Engineer: The target is the CinA C-terminal domain-containing protein: MDFQKRVTFEQALPIIQRLRELSQTIATAESCTGGLLAHCLTNVPGASQVFKVGLVTYSNESKSRLLGIPQEIIEEYGAVSAEVAQRMAEGVSQRGGVTFGLATTGFAGPEGGSVDKPVGTVFLAIAQEGKKTEVWREFFSGDRLDFKEKTVEALLERLQDVISHKRAQKNTKND

The starting minibinder is: MKSKKEIEREKEIKEIYAIIGILNDAKDAIRHEMYAIIANGEGNTKEGKERMEKFEKMKEEISEIIEKLNKKLD

Computed backbone of the complex, before any changes:
Amino acid sequence: MDFQKRVTFEQALPIIQRLRELSQTIATAESCTGGLLAHCLTNVPGASQVFKVGLVTYSNESKSRLLGIPQEIIEEYGAVSAEVAQRMAEGVSQRGGVTFGLATTGFAGPEGGSVDKPVGTVFLAIAQEGKKTEVWREFFSGDRLDFKEKTVEALLERLQDVISHKRAQKNTKND
Amino acid sequence: MKSKKEIEREKEIKEIYAIIGILNDAKDAIRHEMYAIIANGEGNTKEGKERMEKFEKMKEEISEIIEKLNKKLD
């Protein structure tokens, strides 16, 4: 187990190294991944210079209490939604005082979900200081552990693109 | 009680998700192949870089298909 290298470690290593070089920082707000995103980031030696706080907001109340998400937003859109994912990422970024806020919220299963958002649905978000928050949906078939791992892989892949500027045509903030 | 239109829409949604699942399995397999290139110390060789570029392009093409399918869910 401790000798197995994971795709997520190979993803996290250059992310942590690059953010250290840039003096940039991250925080996580996880629901469906249960802390796995923070775990993968903290596997990298020296992560504490970059990763500052991880919250596992596993209930609607904790999303409201810890991240400042209005309860009525959670009631209107559901906890598994683009709207809540965006607010989770922005909330943890603001409360952590960091450059990037990362969020996951989804249905890991085997219970939950609906026809429109079946088990395996996850919304991901990357909030960046001074920029429009990226929010997107993924779907992964498989059991709970496979879902969590693929979710972290997808988020880290997107984060690498963001910090390497492969997404050069992202909209600028209009504040 | 569901209408015929609602039943047909639900079948379409389930089929779309089934296809997305298959495509994401393919993307995951590609990620693991790309990881193997790096883990073997080949990430900086000419041959390794060429393979990485091909795999990255394949992932991008699959992602574009998934994006179109996601739009059908809206």

Analyst: All structures and outcomes here are computed predictions, untested by experiment.

Engineer: The first candidate is Asn24→Asp + Asp25→Ser, in the binder's first helix. Asn24 hydrogen-bonds to target Phe139's backbone and rests on Phe140, while Asp25 salt-bridges target Lys150. Could this cost the binder some predicted grip?

Analyst: Yes, the modelled grip loosens greatly. Asp24 trades Phe139 for target Ser141 and Lys150, and Ser25 only grazes Ser141. The binder shifts, and its Arg31 leaves target Glu157 for like-charged Lys150, probably a poor exchange.

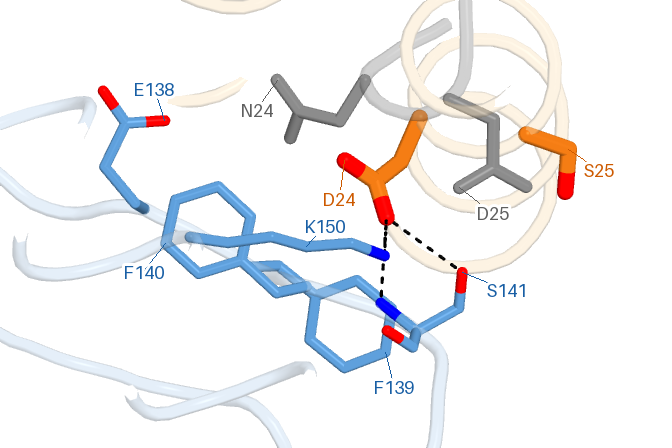
Asn24→Asp + Asp25→Ser near target Phe139, Ser141 and Lys150, with old side chains gray, new ones orange and target residues blue. Each close-up shows one of several predicted models, with close polar atoms joined by dashes; some don't hold up in repeat predictions, and the text doesn't count them.

Engineer: My colleague expects Asp25→Tyr + Tyr35→His to bind more poorly than the starting design. Asp25 pairs with target Lys150, and Tyr35, further along the helix, lies against target Lys5, Val7 and Glu10. Is that so?

Analyst: Yes, predicted binding is weaker. His35 keeps those neighbours and adds hydrogen bonds to Lys5's backbone and Glu10, but Tyr25 finds no stable partner. The lost salt bridge may outweigh the gains.

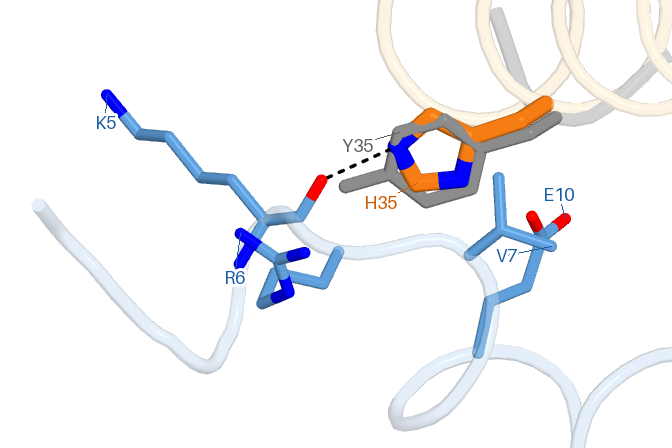
Tyr35→His beside target Lys5, Val7 and Glu10.

Engineer: At the binder's C-terminus, Leu73 leans on target Arg137 and Asp74 salt-bridges it. Is Leu73→Phe + Asp74→Glu predicted to bind less well?

Analyst: Yes, less well in the model. Phe73 only brushes Arg137, Glu74 has no lasting contact, and binder Asn70's backbone loses its hydrogen bond there. The larger side chains apparently fit this arginine poorly.

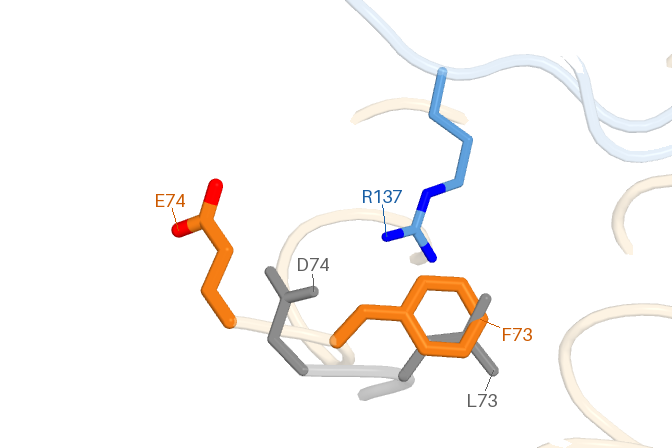
Leu73→Phe + Asp74→Glu beside target Arg137.

Engineer: Is Lys4→Pro + Asp28→Val harmful or helpful? In the first helix, Lys4 has no steady partner, while Asp28 rests on target Lys150, close to Glu153.

Analyst: Helpful, by prediction, so this becomes the current lead. Val28 keeps the Lys150 packing, binder Asp25 gains a hydrogen bond to target Ser141, and binder His32 settles against Glu153. Removing repulsion from Glu153 is a plausible reason, though Pro4, still out of contact, could contribute.

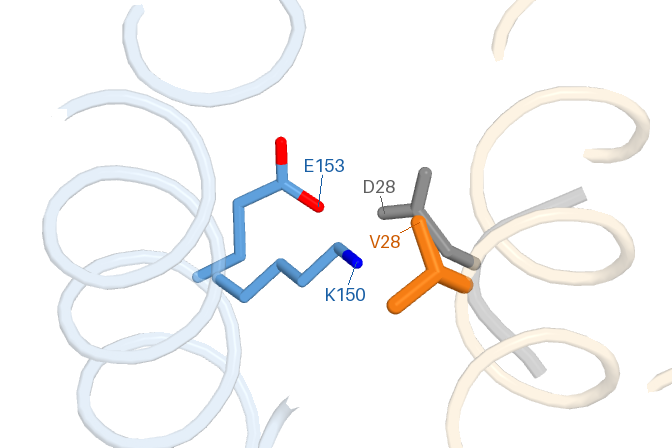
Asp28→Val beside target Lys150 and Glu153.

Engineer: In this lead, Tyr35 touches target Val7, Glu10 and Gln11, while second-helix Phe55 has no regular target contact. Could Tyr35→Ala + Phe55→Tyr cost some grip?

Analyst: No, the predicted grip tightens, and both edits join the current lead. Ala35 touches only Val7, and Tyr55 stays off the target. Binder His32 leaves target Glu153, but binder Asn24 gains a hydrogen bond to target Glu138, Lys27 a salt bridge to target Glu157, and Asn70 a hydrogen bond to target Arg137's backbone. Less bulk at 35 may let the helices seat better, though neither edit is isolated.

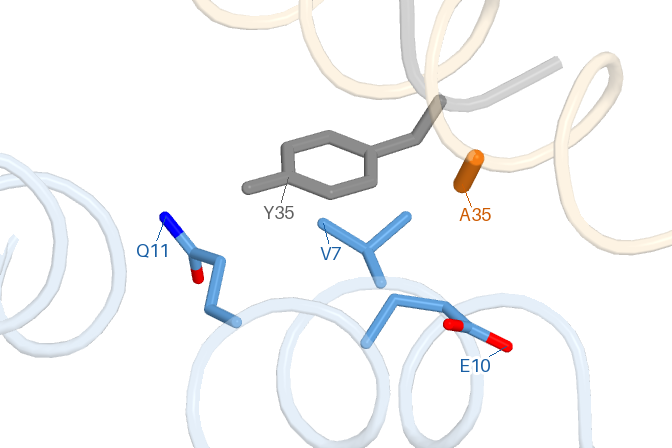
Tyr35→Ala beside target Val7, Glu10 and Gln11.

Engineer: Binder Glu10 lies on target Val115, and Lys27 pairs with target Glu157. Is my colleague right to expect poorer binding from Glu10→Leu + Lys27→Gln?

Analyst: Yes, predicted binding falls sharply. Leu10 still touches Val115, but neutral Gln27 cannot keep the salt bridge, and hydrogen bonds to target Arg137, Glu138 and Ser141 disappear. Losing that charge pair may unsettle the wider interface.

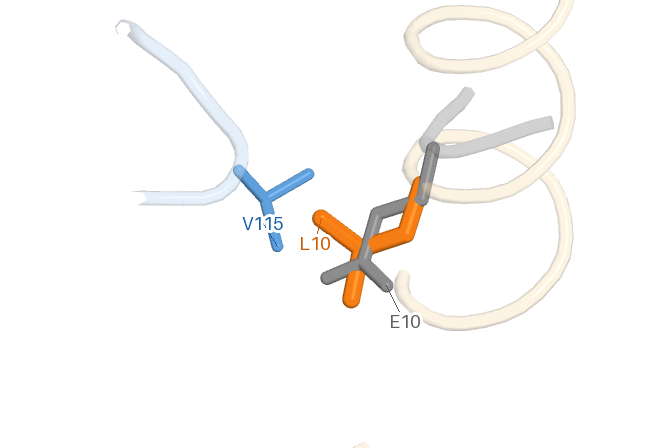
Glu10→Leu beside target Val115.

Engineer: Asp25 holds target Ser141 and Lys150, and Ala35 touches target Val7. Is Asp25→Val + Ala35→Glu expected to bind less well than the current lead?

Analyst: Yes, far less well in the model. Val25 loses both partners. Glu35 reaches target Val7 and Gln11 but sits near target Glu10. Lost polar bonds and added repulsion probably both hurt.

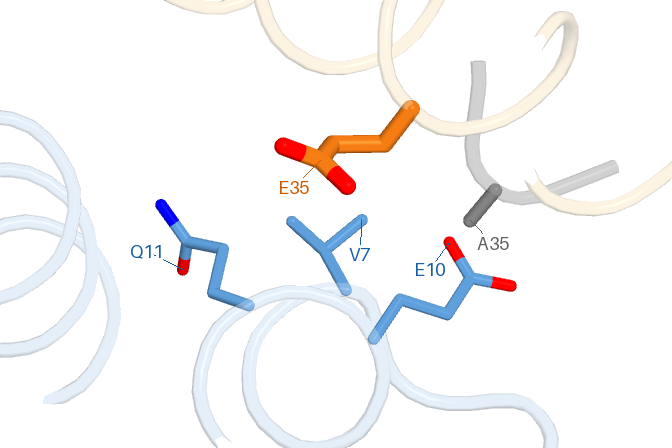
Ala35→Glu beside target Val7, Glu10 and Gln11.

Engineer: In the second helix, Glu67 has no steady partner and Leu73 rests on target Arg137. Does Glu67→Asp + Leu73→Lys harm or help the complex?

Analyst: It is predicted to do considerable harm. Asp67 remains unengaged, while Lys73 puts positive charge beside Arg137, and binder Asn70's backbone loses its bond there. Repulsion replacing packing is the likely cause.

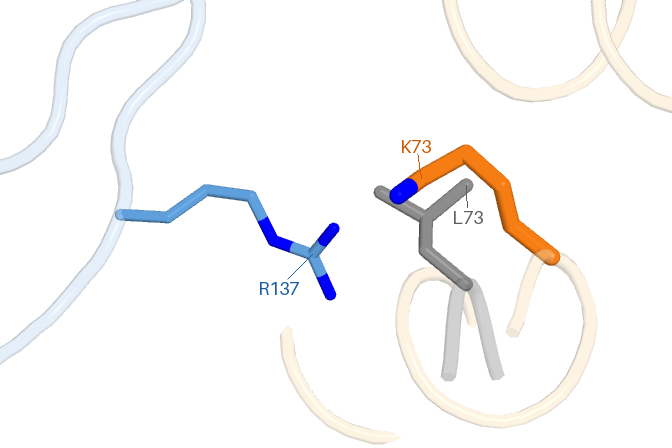
Leu73→Lys beside target Arg137.

Engineer: Arg31 salt-bridges target Glu153 and Glu157, and Glu64 grazes target Lys170. Could Arg31→Lys + Glu64→Arg loosen the modelled grip?

Analyst: Yes, the predicted loss is large. Lys31 keeps only Glu157, binder Lys27 loses its bridge to that residue, and Arg64 has no stable contact. Arginine's broad charged head may span both glutamates as lysine cannot.

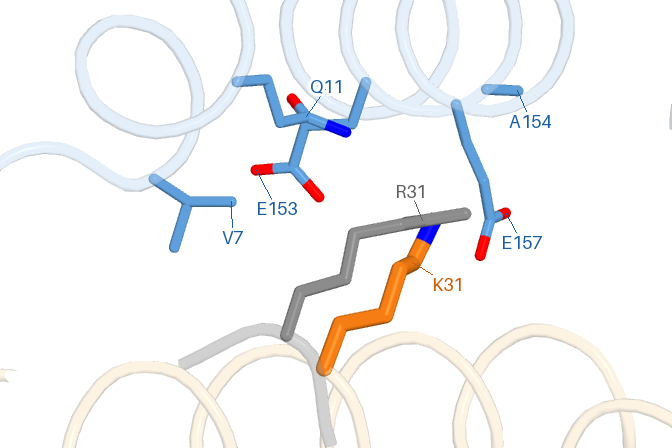
Arg31→Lys near target Glu153 and Glu157.

Engineer: My colleague expects Lys27→Arg + Arg31→Leu to bind more poorly. Both original residues pair with target Glu157, and Arg31 also with Glu153. Do you agree?

Analyst: Yes, predicted binding is much poorer. Arg27 turns to target Glu138, which binder Asn24 releases, and Leu31 merely packs against target Val7 and Glu153. Greasy contact seems a poor substitute for charge pairing on this acidic patch.

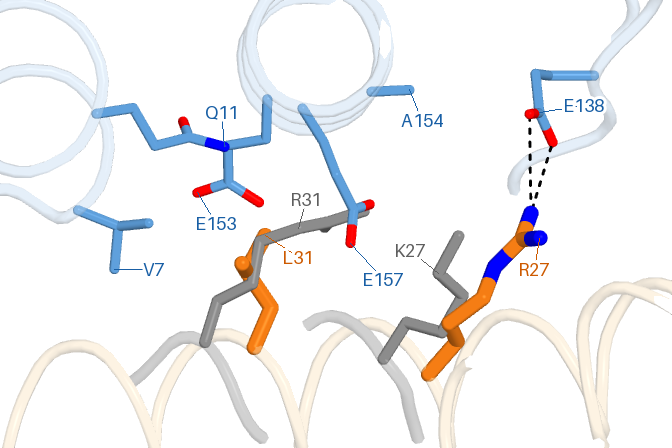
Lys27→Arg + Arg31→Leu near target Val7, Glu138, Glu153 and Glu157.

Engineer: Binder Glu10 touches target Val115, and Asn70 hydrogen-bonds with target Arg137. Is Glu10→Leu + Asn70→Glu predicted to bind less well?

Analyst: Yes, the computed drop is steep. Leu10 keeps Val115, but Glu70 only skims target Arg137 and Lys173. Opposite charge apparently cannot replace asparagine's hydrogen bonds. Leu10 appears in both this and an earlier large drop, so it may share responsibility.

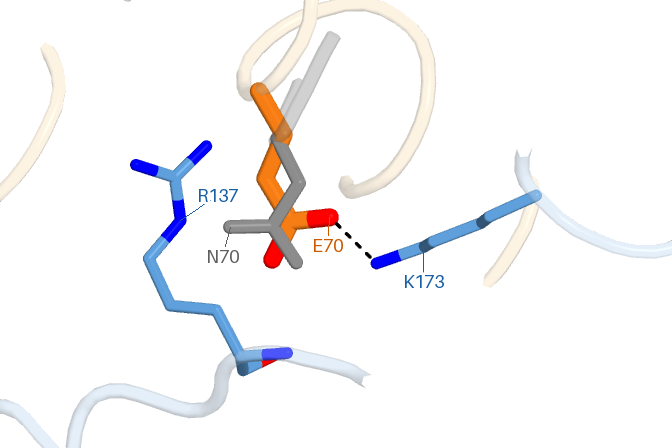
Asn70→Glu near target Arg137 and Lys173.

Engineer: Is Glu60→Met + Lys71→His harmful or helpful? In the second helix, Glu60 just reaches target Lys166 and Lys170, and Lys71 grazes target Asn174.

Analyst: Neither; it is predicted to be roughly neutral, and the current lead stays. Met60 has no lasting contact, and His71 rests on target Asp175. These fringe contacts probably matter little.

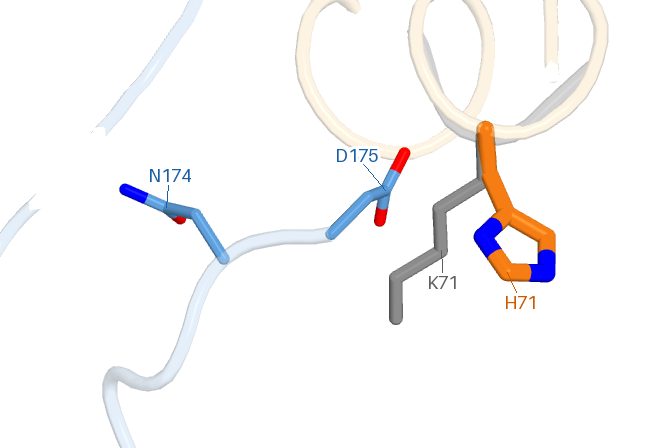
Lys71→His near target Asn174 and Asp175.

Engineer: Lys27 pairs with target Glu157, and His32 lies against target Val7. Could Lys27→Arg + His32→Gln cost some grip?

Analyst: Yes, the modelled grip loosens. Gln32 moves to target Phe3. Arg27 again switches to target Glu138, while binder Asn24 and Asn70 lose hydrogen bonds. Arginine here may compete with Asn24 for Glu138.

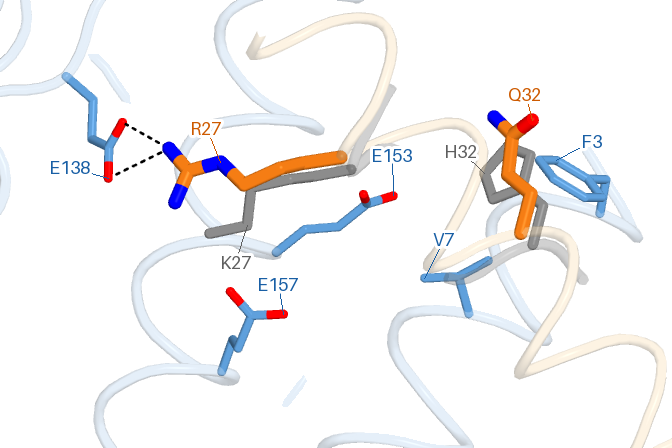
Lys27→Arg + His32→Gln near target Phe3, Val7, Glu138 and Glu157.

Engineer: Asn24 hydrogen-bonds to target Glu138 and Phe139's backbone and touches Phe140; Glu64 brushes target Lys170. My colleague expects Asn24→Arg + Glu64→Asp to bind more poorly. Your opinion?

Analyst: The prediction agrees, by a wide margin. Arg24 salt-bridges Glu138 and bonds to target Arg137's backbone, but loses the Phe139 bond, as Asp24 does. Asp64 is unengaged, and binder Asn70 loses bonds to Arg137. A small neutral amide seems to suit this strand best.

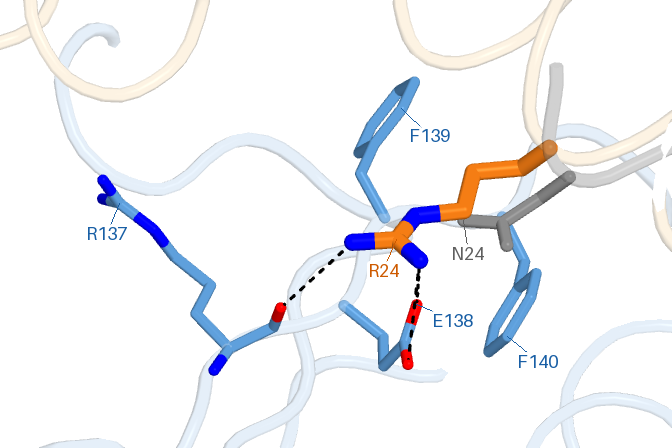
Asn24→Arg beside target Arg137, Glu138, Phe139 and Phe140.

Engineer: Val28 rests on target Lys150, and Arg31 bridges target Glu153 and Glu157. Is Val28→Glu + Arg31→Lys expected to bind less well?

Analyst: Yes, much less well in the model. Glu28 still touches Lys150 but returns negative charge to Glu153's vicinity. Lys31 touches target Val7 and pairs with Glu153, losing Glu157. Repulsion and incomplete charge pairing may both contribute.

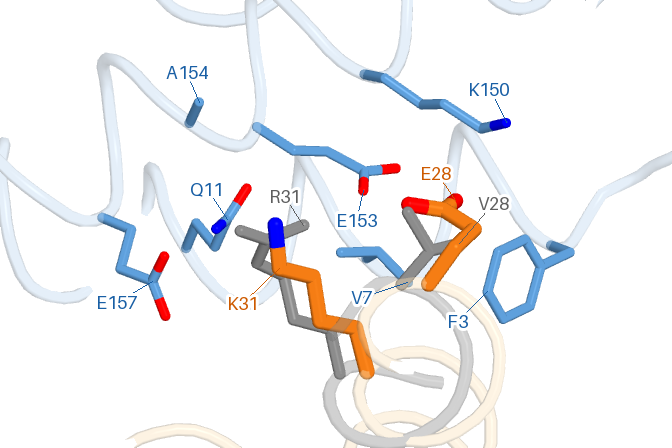
Val28→Glu + Arg31→Lys near target Lys150, Glu153 and Glu157.

Engineer: Asn70 hydrogen-bonds with target Arg137, and Leu73 leans on it. Does Asn70→Gln + Leu73→Ile harm or help?

Analyst: The predicted harm is large. Gln70 only grazes Arg137, and Ile73 leaves it, just reaching target Asp116. Even these conservative edits lose their hold, suggesting that length and branching matter here.

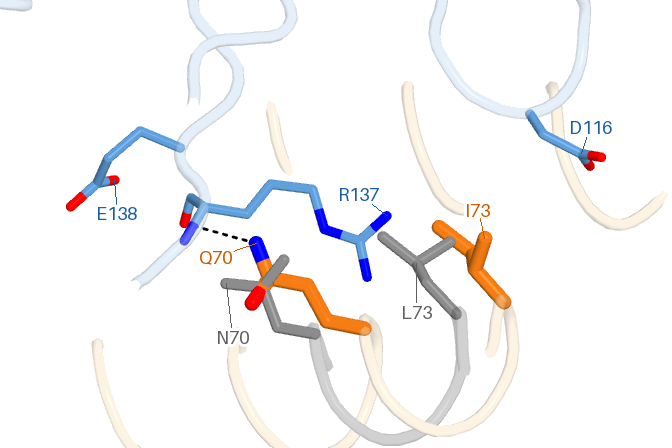
Asn70→Gln + Leu73→Ile near target Asp116 and Arg137.

Engineer: Which design is best overall?

Analyst: The one carrying Lys4→Pro + Asp28→Val + Tyr35→Ala + Phe55→Tyr, predicted to bind far better than the start: MKSPKEIEREKEIKEIYAIIGILNDAKVAIRHEMAAIIANGEGNTKEGKERMEKYEKMKEEISEIIEKLNKKLD

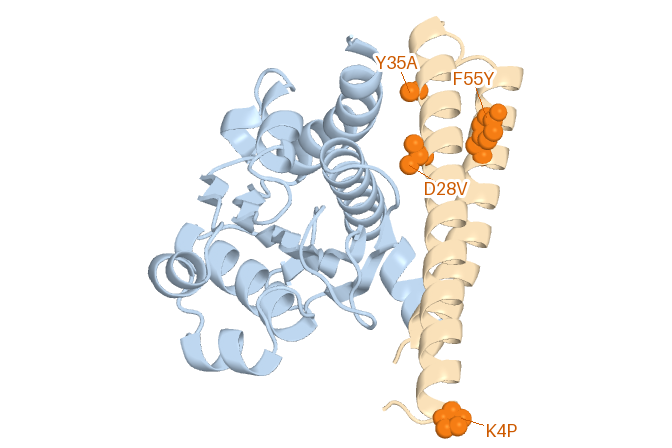
The final complex, with the target pale blue, the binder pale orange and side chains that differ from the start as orange spheres.

Engineer: What does this target want from a binder?

Analyst: The edits come in pairs, so preferences at single positions are inferences. The predictions favor binder Asn24 against the target's Glu138–Phe140 strand, and Asp25 for target Ser141 and Lys150. Target Glu153 and Glu157 suit positive partners, here Lys27, Arg31 and the unedited Lys59. Uncharged Val28 fits against target Lys150, and small Ala35 against target Val7. Around target Arg137, the favored binder residues are Asn70, Leu73 and Asp74. Binder Ile13, Tyr17 and Ile20 supply packing across target Val115, Pro118 and Phe139, though no candidate varies them.

The predictions argue against acids at binder positions 28 and 35, positive charge at 73, and giving up Asp25's charge. Even lookalike replacements at 27, 31, 70 and 73 appear only in candidates predicted to bind more weakly.